The target is a GCN5-related N-acetyl-transferase from Cohnella.

Target sequence: MSALYDNGTPEARPEEEIVAEREGNGYILRGVKGRIGQITYTMADADTWIIDHTSVDGEYRGRGLARQLLNFVVEDAREKGRKIIPSCSYALQQFQADPSLSDVWAEGDASRYSDSYSSNGVESR

Starting minibinder sequence: QFYAYYLVERGGRPRIVIRIARSEEEAAEIVAEAAARGLPAVLKSANYRRELRRLLRLLRRRSQ

The predicted pose of the binder on its target:
Amino acid sequence: MSALYDNGTPEARPEEEIVAEREGNGYILRGVKGRIGQITYTMADADTWIIDHTSVDGEYRGRGLARQLLNFVVEDAREKGRKIIPSCSYALQQFQADPSLSDVWAEGDASRYSDSYSSNGVESR
Amino acid sequence: QFYAYYLVERGGRPRIVIRIARSEEEAAEIVAEAAARGLPAVLKSANYRRELRRLLRLLRRRSQ
């Protein structure tokens, strides 16, 4: 009876189906309206990734989706034996709040890698 | 909240569907339905990290 009722509403409503895919160094989320979130990192060196951006559209917040994106990157890093510098505010807050992430938390911060570009500049006095 | 993941192919490209459930039982039902369709699936459980890693490997391989 109600199985035919489902014809008026798709089995997995488009607005409720959230799909993740890899995009470069990171993942994106797609919902009904298109891209709704992403996480990105850069490979700072052979053993270290810097998570530099994490976002989820406001109408999709409060559902834990940013954490799911972070989990994907963290698990990739674990598999490859990498450490993470959480450079964006969301990632840093998660690493600070969750001891289970400590195994992949890199020492130091992203500033030591950005200095390589500016190291050719004028010396300070 | 509770999460289930399963892998689908769309346009010849693999994707992970994230389903948000109100209970662990609902999430388990989602995973069971995906498994019945022959789709790799993961329930957030004690083995969650190992199973998620497997799903992410499949996603990477099939994106060639």
């Amino acid at each position: 009876m109600s199985a035919l009722y489902d014809n008026g509403t798709p089995e997995a409503r488009p607005e409720e189906e959230i799909v993740a895919e890899r995009e470069g160094n990171g993942y994106i989320l797609r919902g009904v309206k298109g891209r709704i979130g992403q996480i990105t990192y850069t490979m700072a060196d052979a053993d270290t990734w810097i998570i530099d951006h994490t976002s989820v559209d406001g109408e999709y917040r409060g559902r834990g989706l940013a954490r799911q994106l972070l989990n994907f990157v963290v698990e990739d890093a674990r598999e490859k034996g990498r450490k993470i510098i959480p450079s964006c505010s969301y990632a840093l807050q998660q690493f600070q709040a969750d001891p289970s992430l400590s195994d992949v938390w890199a020492e130091g911060d992203a500033s030591r890698y950005s200095d390589s570009y500016s190291s050719n500049g004028v010396e300070s006095r | 909240q509770f999460y289930a993941y399963y892998l689908v192919e769309r346009g010849g490209r693999p994707r992970i569907v994230i389903r948000i459930a109100r209970s662990e039982e609902e999430a388990a039902e989602i995973v069971a339905e995906a498994a019945a369709r022959g789709l790799p699936a993961v329930l957030k459980s004690a083995n969650y990290r190992r199973e998620l890693r497997r799903l992410l490997r499949l996603l990477r391989r099939r994106s060639q």

All structures and binding effects described here come from computation, not measurement.

The first variant changes binder Glu33 to Ala, at a position in the first helix with no steady target contact. Relative to the starting design, the predicted interaction is neither stronger nor weaker. Alanine makes no contact either, and the starting design remains the reference.

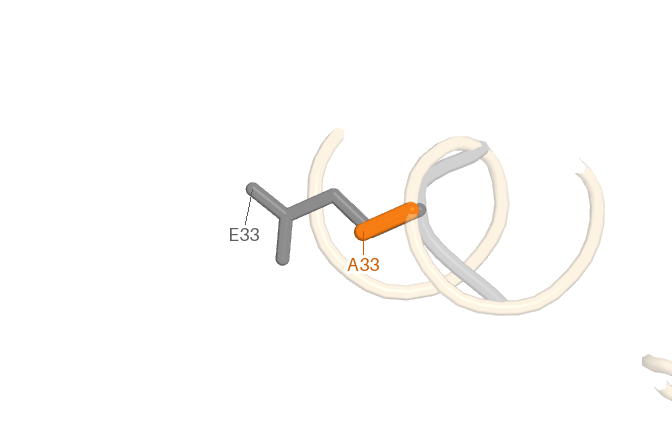
Glu33 to Ala, with the old binder overlaid on the new pose, the old side chain gray and the new orange; target residues, blue in close-ups, are too distant to appear. Dashes in these pictures mark polar contacts in a single prediction; the text counts only contacts that most of the models share.

Binder Tyr5, on the first strand, hydrogen-bonds to target Gln68 and rests against Phe72. Mutating Tyr5 to Phe gives a predicted gain in affinity. The ring now packs against both residues, suggesting that nonpolar contact serves better here than the hydroxyl's bond. This variant becomes the reference.

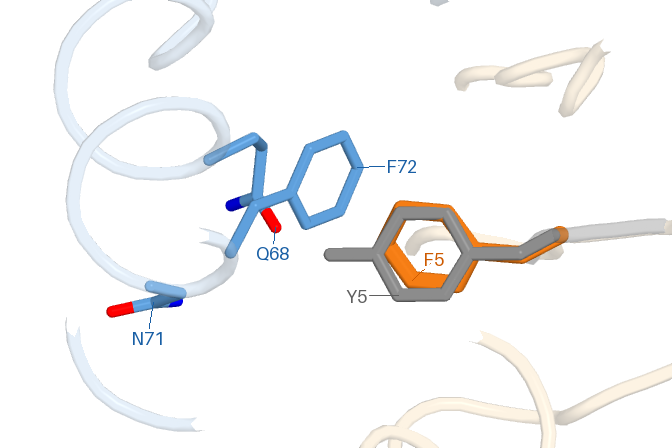
Tyr5 to Phe, beside target Gln68, Asn71 and Phe72.

Three binder mutations come together: Ile20 to Val, Lys44 to Gln and Leu59 to Phe. The old residues respectively lie against target Arg63, graze Gln68 and touch Arg22. Interaction is predicted to be favoured. Val20 makes only light contacts, Gln44 hydrogen-bonds to Gln68, and Phe59 reaches target Tyr27 as well as Arg22. The new bond or the broader ring may help, but their contributions cannot be separated. All three are carried forward.

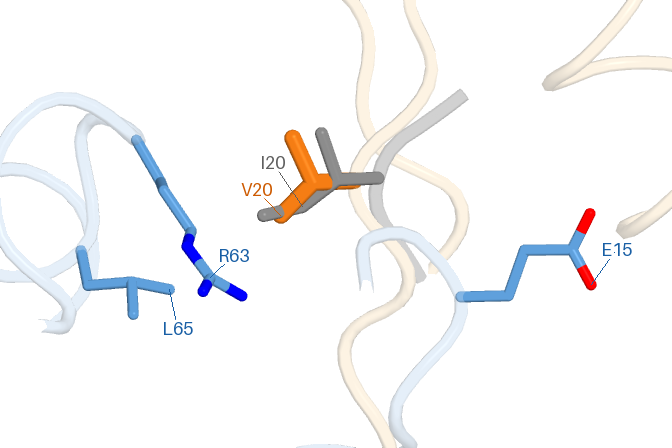
Ile20 to Val, with target Glu15, Arg63 and Leu65.

Binder Tyr3 hydrogen-bonds to the backbone of target Arg63 and packs against Gln68. With Tyr3 to Arg, modelled binding drops. Arginine keeps the backbone bond but lies against target Gly64 instead, while binder Phe5 loses target Phe72 and binder Gln44 loses its bond. The aromatic ring probably helps seat this region, and Tyr3 stays.

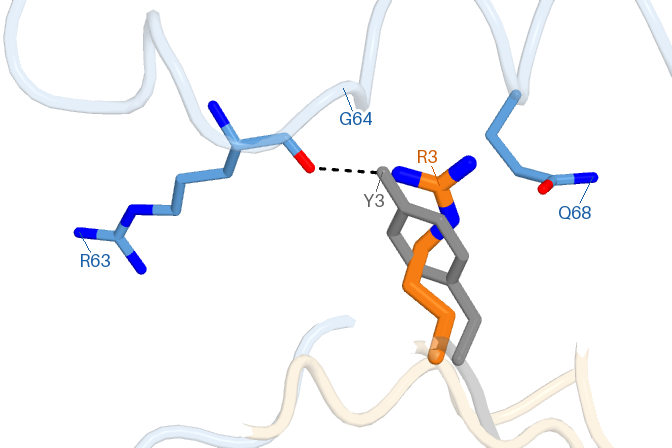
Tyr3 to Arg, near target Arg63, Gly64 and Gln68.

Binder Ile16, on the second strand, pairs backbone to backbone with target Ala20 and touches Phe72. Relative to the reference, Ile16 to Glu makes the predicted interaction much weaker. Both contacts persist, but the pose shifts and binder Tyr3 and Phe5 lose packing. Placing a charge against a nonpolar ring is the likely cost, and the mutation is dropped.

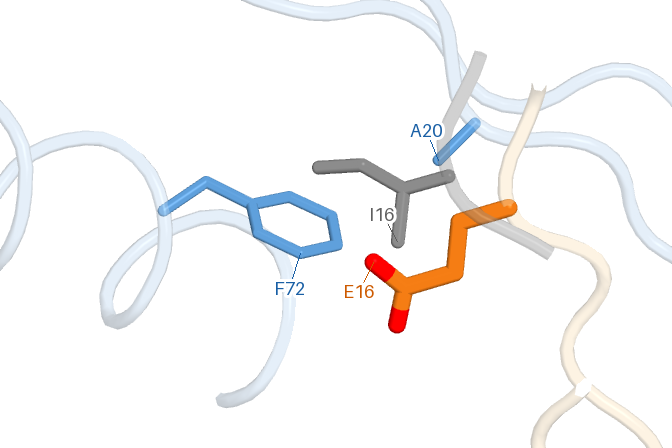
Ile16 to Glu, with target Ala20 and Phe72.

The next variant combines Tyr3 to Phe, Ile16 to Asn and Arg19 to Lys. Besides the Tyr3 and Ile16 contacts just described, this involves binder Arg19, which bonds to the backbone of target Glu15 and lies along Glu17. A large loss in affinity is predicted, and no reliable bound arrangement emerges. Losing the hydroxyl, making position 16 polar or shortening Arg19 could each contribute. None is kept.

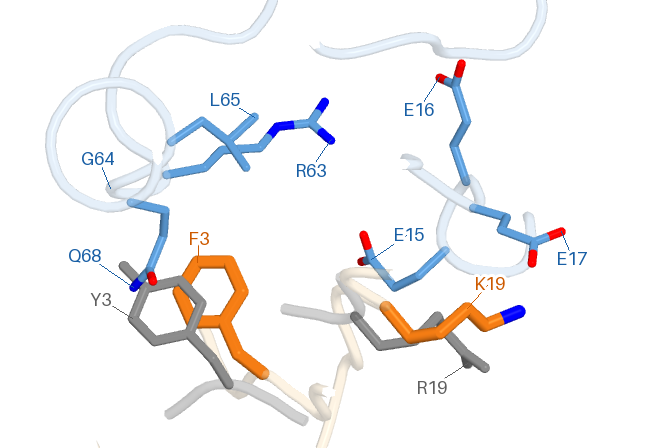
Arg19 to Lys and Tyr3 to Phe, with target residues including Glu15, Glu17, Arg63 and Gln68.

Binder Ile18 forms a backbone pairing with the target's own Ile18 and packs against target Phe72. Under Ile18 to Glu, interaction is expected to be strongly disfavoured. The binder cannot be placed with confidence, plausibly because a carboxylate would have to shed its water to enter this hydrophobic patch. Isoleucine is retained.

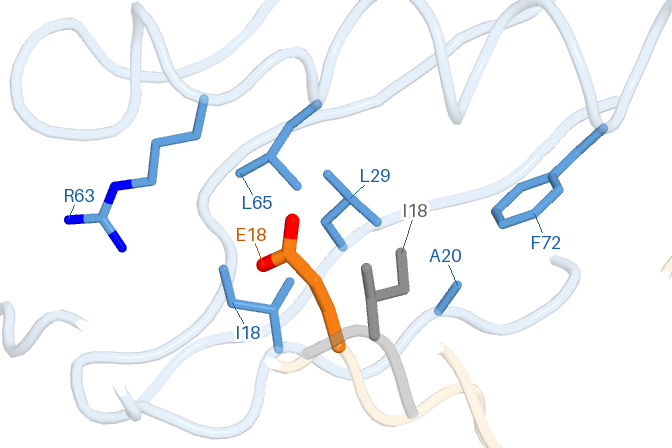
Ile18 to Glu, overlaid on the earlier pose, with target residues including Ile18, Leu29, Leu65 and Phe72.

Binder Ile16, which meets target Ala20 and Phe72, is next changed to Leu. Computed binding falls. Leucine preserves both contacts and adds packing against Ala20, so lost contacts do not explain the result. Isoleucine's branch near the backbone favours strand geometry and may simply fit better. The reference is unchanged.

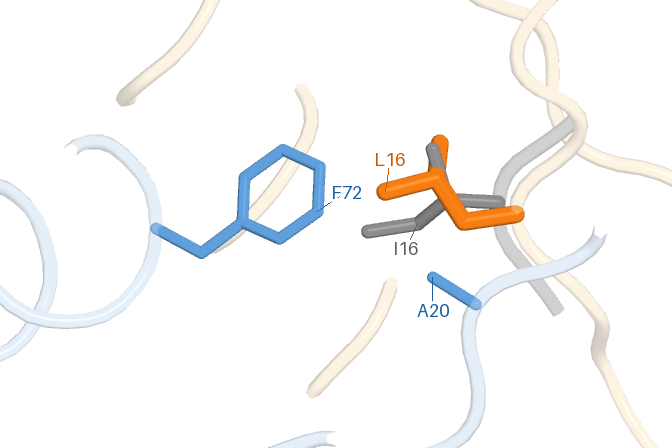
Ile16 to Leu, against target Ala20 and Phe72.

At the same site between target Ala20 and Phe72, binder Ile16 to Arg makes the predicted interaction much weaker. No dependable pose is found. Since both charges fare badly, the position appears to need a compact nonpolar side chain, and Ile16 stays.

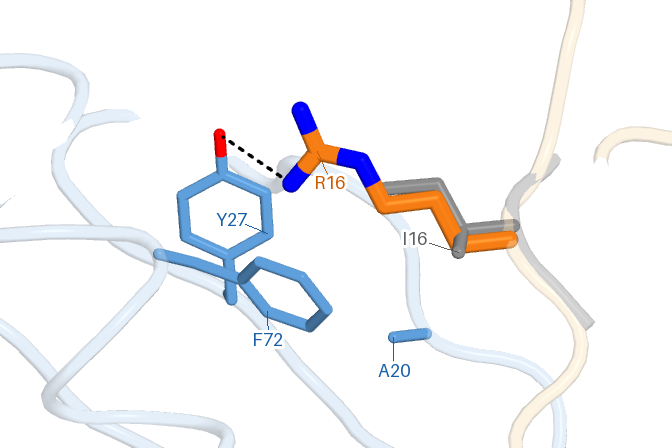
Ile16 to Arg, with target Ala20, Tyr27 and Phe72.

In the reference, Arg49 of the binder's second helix forms a salt bridge with target Glu75 but also lies near Arg78. Arg49 to Asn brings a predicted gain in affinity. Asparagine has no steady target contact, and binder Gln44 loses its hydrogen bond. Relief of repulsion from Arg78 may outweigh the lost bonds. This variant becomes the reference.

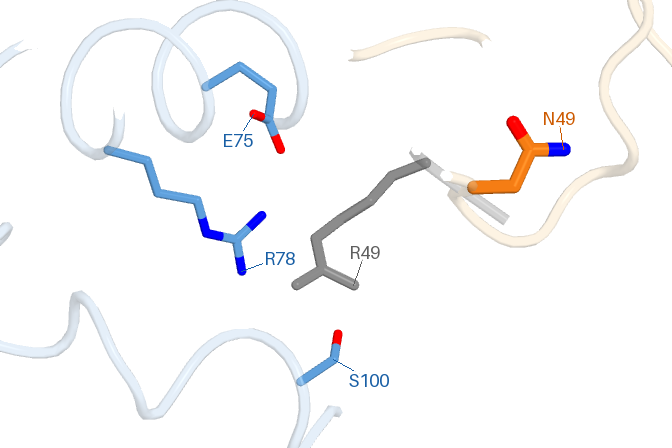
Arg49 to Asn, near target Glu75, Arg78 and Ser100.

Binder Glu9, on the first strand, has no lasting contact with the target. Under Glu9 to Arg, interaction is expected to be essentially unaffected. Arginine also finds no partner, which probably explains why reversing the charge matters little. The mutation is not adopted.

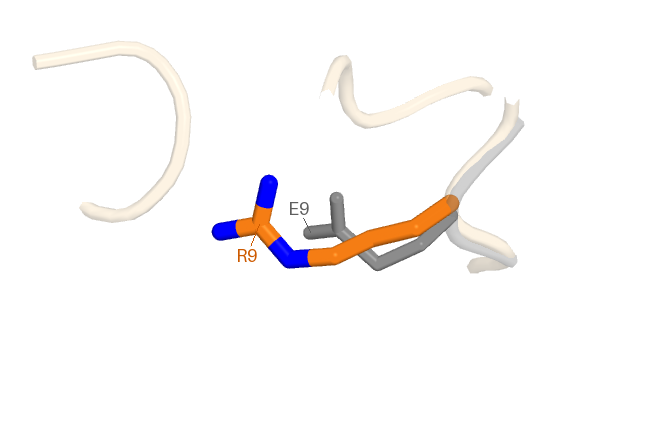
Glu9 to Arg, with no target residue near enough to draw.

Leu52 to Ala, Leu56 to Met and Phe59 to Leu together alter the binder's second helix. Both original leucines touch target Phe72, Leu56 also meets Glu75, and Phe59 lies against Arg22. Modelled binding drops sharply. Met56 contacts target Tyr27 and Phe72, but Ala52 and Leu59 hold no steady contact, and binder Arg57 loses its salt bridge to target Glu79. Thinner packing along the helix is a likely cause, though no single mutation can be blamed. All are discarded.

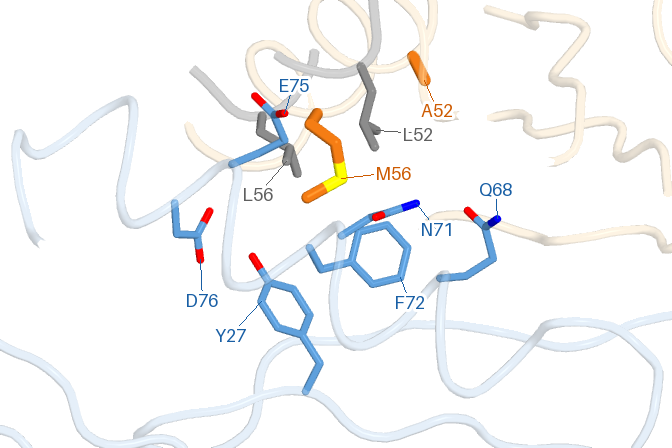
Leu56 to Met and Leu52 to Ala, with target residues including Tyr27, Phe72 and Glu75.

Another variant joins Gln1 to Leu, Arg10 to His and Leu52 to His. In the reference, Gln1 bonds to the backbone of target Gly62 and touches Arg63, Arg10 pairs with target Glu17, and Leu52 covers target Phe72. The predicted interaction becomes much weaker. Leu1 keeps only the Arg63 contact, His10 disengages, and His52 merely brushes target Gln68 and Asn71. Binder Phe5 also leaves Phe72, so exposure of that ring may be part of the combined cost. The reference stands.

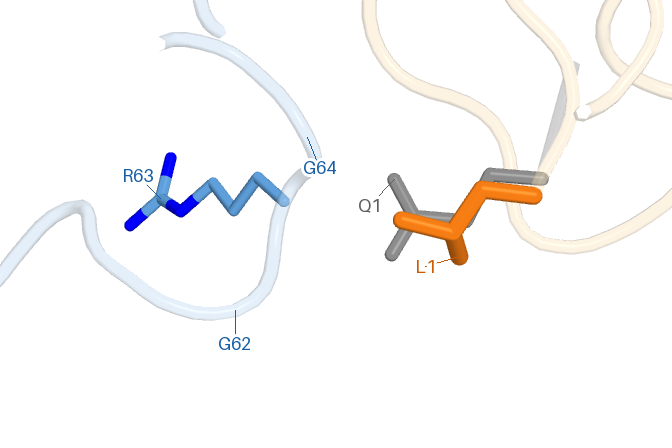
Gln1 to Leu, beside target Gly62, Arg63 and Gly64.

Arg15 to Gln, Ile16 to Val and Arg19 to Glu all fall on the binder's second strand. Arg15 touches target Val19 and forms a salt bridge with Glu21, Ile16 meets Ala20 and Phe72, and Arg19 engages Glu15 and Glu17. The result is a large predicted loss in affinity. Gln15 trades the salt bridge for a hydrogen bond, Val16 keeps its contacts, and Glu19 has no steady partner. Removing positive charge opposite an acidic stretch probably hurts, although the smaller valine may contribute too. None is carried forward.

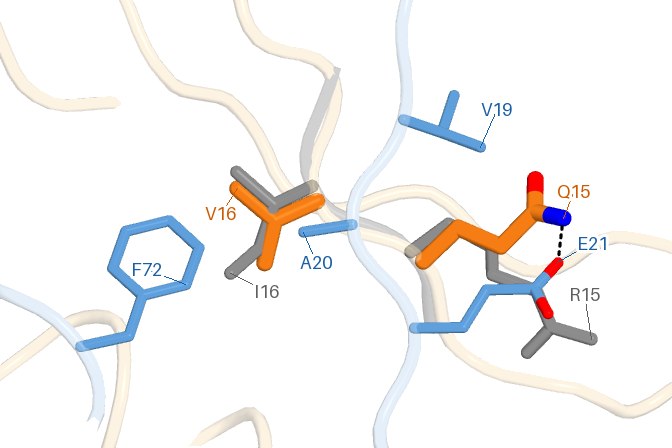
Arg15 to Gln and Ile16 to Val, with target Val19, Ala20, Glu21 and Phe72.

Binder Tyr48, in a loop, now packs against and hydrogen-bonds to target Glu75. Under Tyr48 to Ser, interaction is predicted to be favoured. Serine makes no steady contact, while binder Gln44 regains its bond to target Gln68. A smaller residue may let its neighbours settle, but the contacts leave the reason uncertain. This variant becomes the reference.

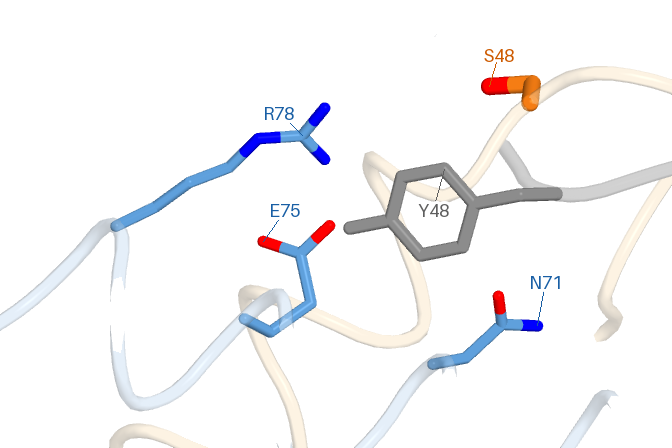
Tyr48 to Ser, near target Asn71, Glu75 and Arg78.

Binder Val20 lightly touches target Arg63 and Leu65. With Val20 to Ile, computed binding holds steady. Isoleucine packs more fully against both, yet either branched residue seems adequate, suggesting that the earlier triple variant owed its gain to the other mutations. Val20 stays.

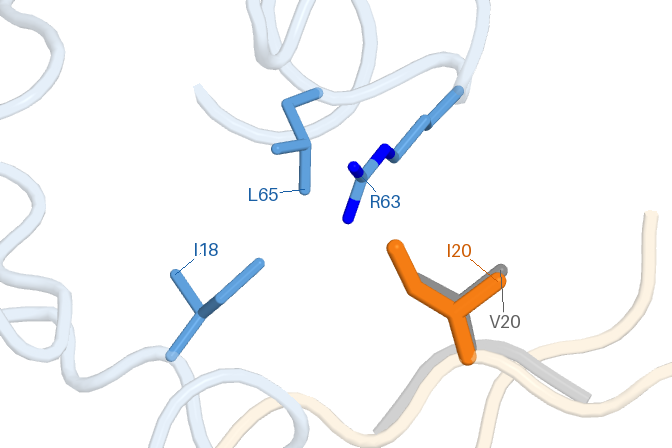
Val20 to Ile, with target Ile18, Arg63 and Leu65.

Binder Arg10 forms a salt bridge with target Glu17. Relative to the reference, Arg10 to Leu leaves the predicted interaction about the same. Leucine has no steady contact, so the bridge appears dispensable, and its loss alone is unlikely to explain the earlier result with His10. Arg10 is kept.

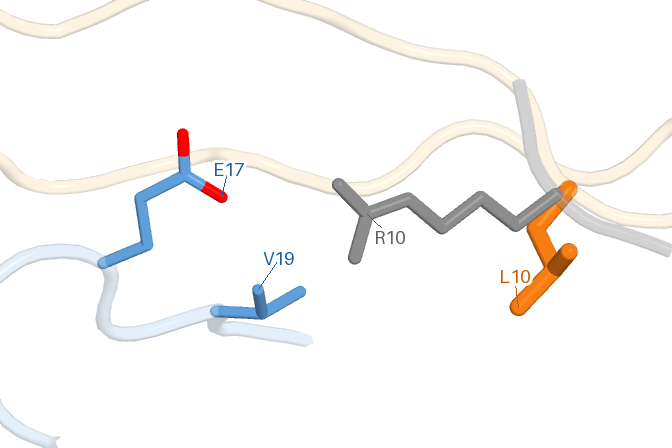
Arg10 to Leu, near target Glu17 and Val19.

The best design overall carries Tyr5 to Phe, Ile20 to Val, Lys44 to Gln, Tyr48 to Ser, Arg49 to Asn and Leu59 to Phe. It is predicted to bind far better than the starting design, with a confidently modelled interface.

Final sequence: QFYAFYLVERGGRPRIVIRVARSEEEAAEIVAEAAARGLPAVLQSANSNRELRRLLRLFRRRSQ

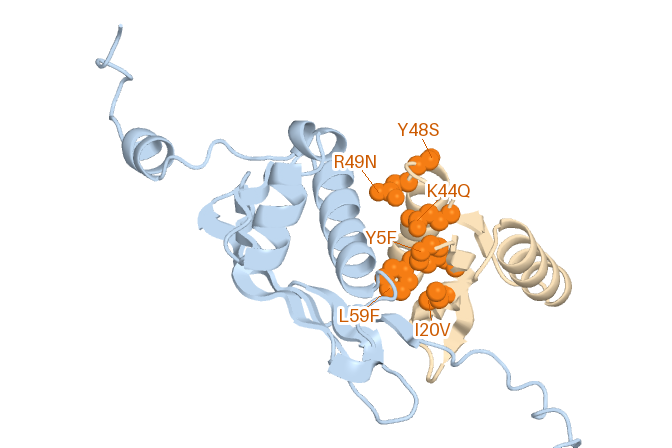
The final complex, with the target pale blue, the binder pale orange and the changed side chains as orange spheres.

The predictions favour a binder that pairs a strand with target Ile18 and Ala20 and surrounds target Phe72 with nonpolar side chains. Isoleucine is preferred at binder positions 16 and 18, and phenylalanine at 5. Tyr3 suits the region around target Arg63 and Gln68. Evidence from combined mutations also supports binder Leu52, Leu56, Phe59 and Gln44, and arginines at 15 and 19 facing the target's glutamates. Binder Arg53, Arg57 and Arg60 complement target Glu75, Asp76 and Glu79, though their importance is untested.

The predictions argue against charge at binder positions 16 and 18, even leucine at 16, and arginine at 3. Near target Glu75 and Arg78, they favour small neutral residues at binder positions 48 and 49, even at the price of direct contacts. Binder positions 9, 10, 20 and 33 tolerate the substitutions tried.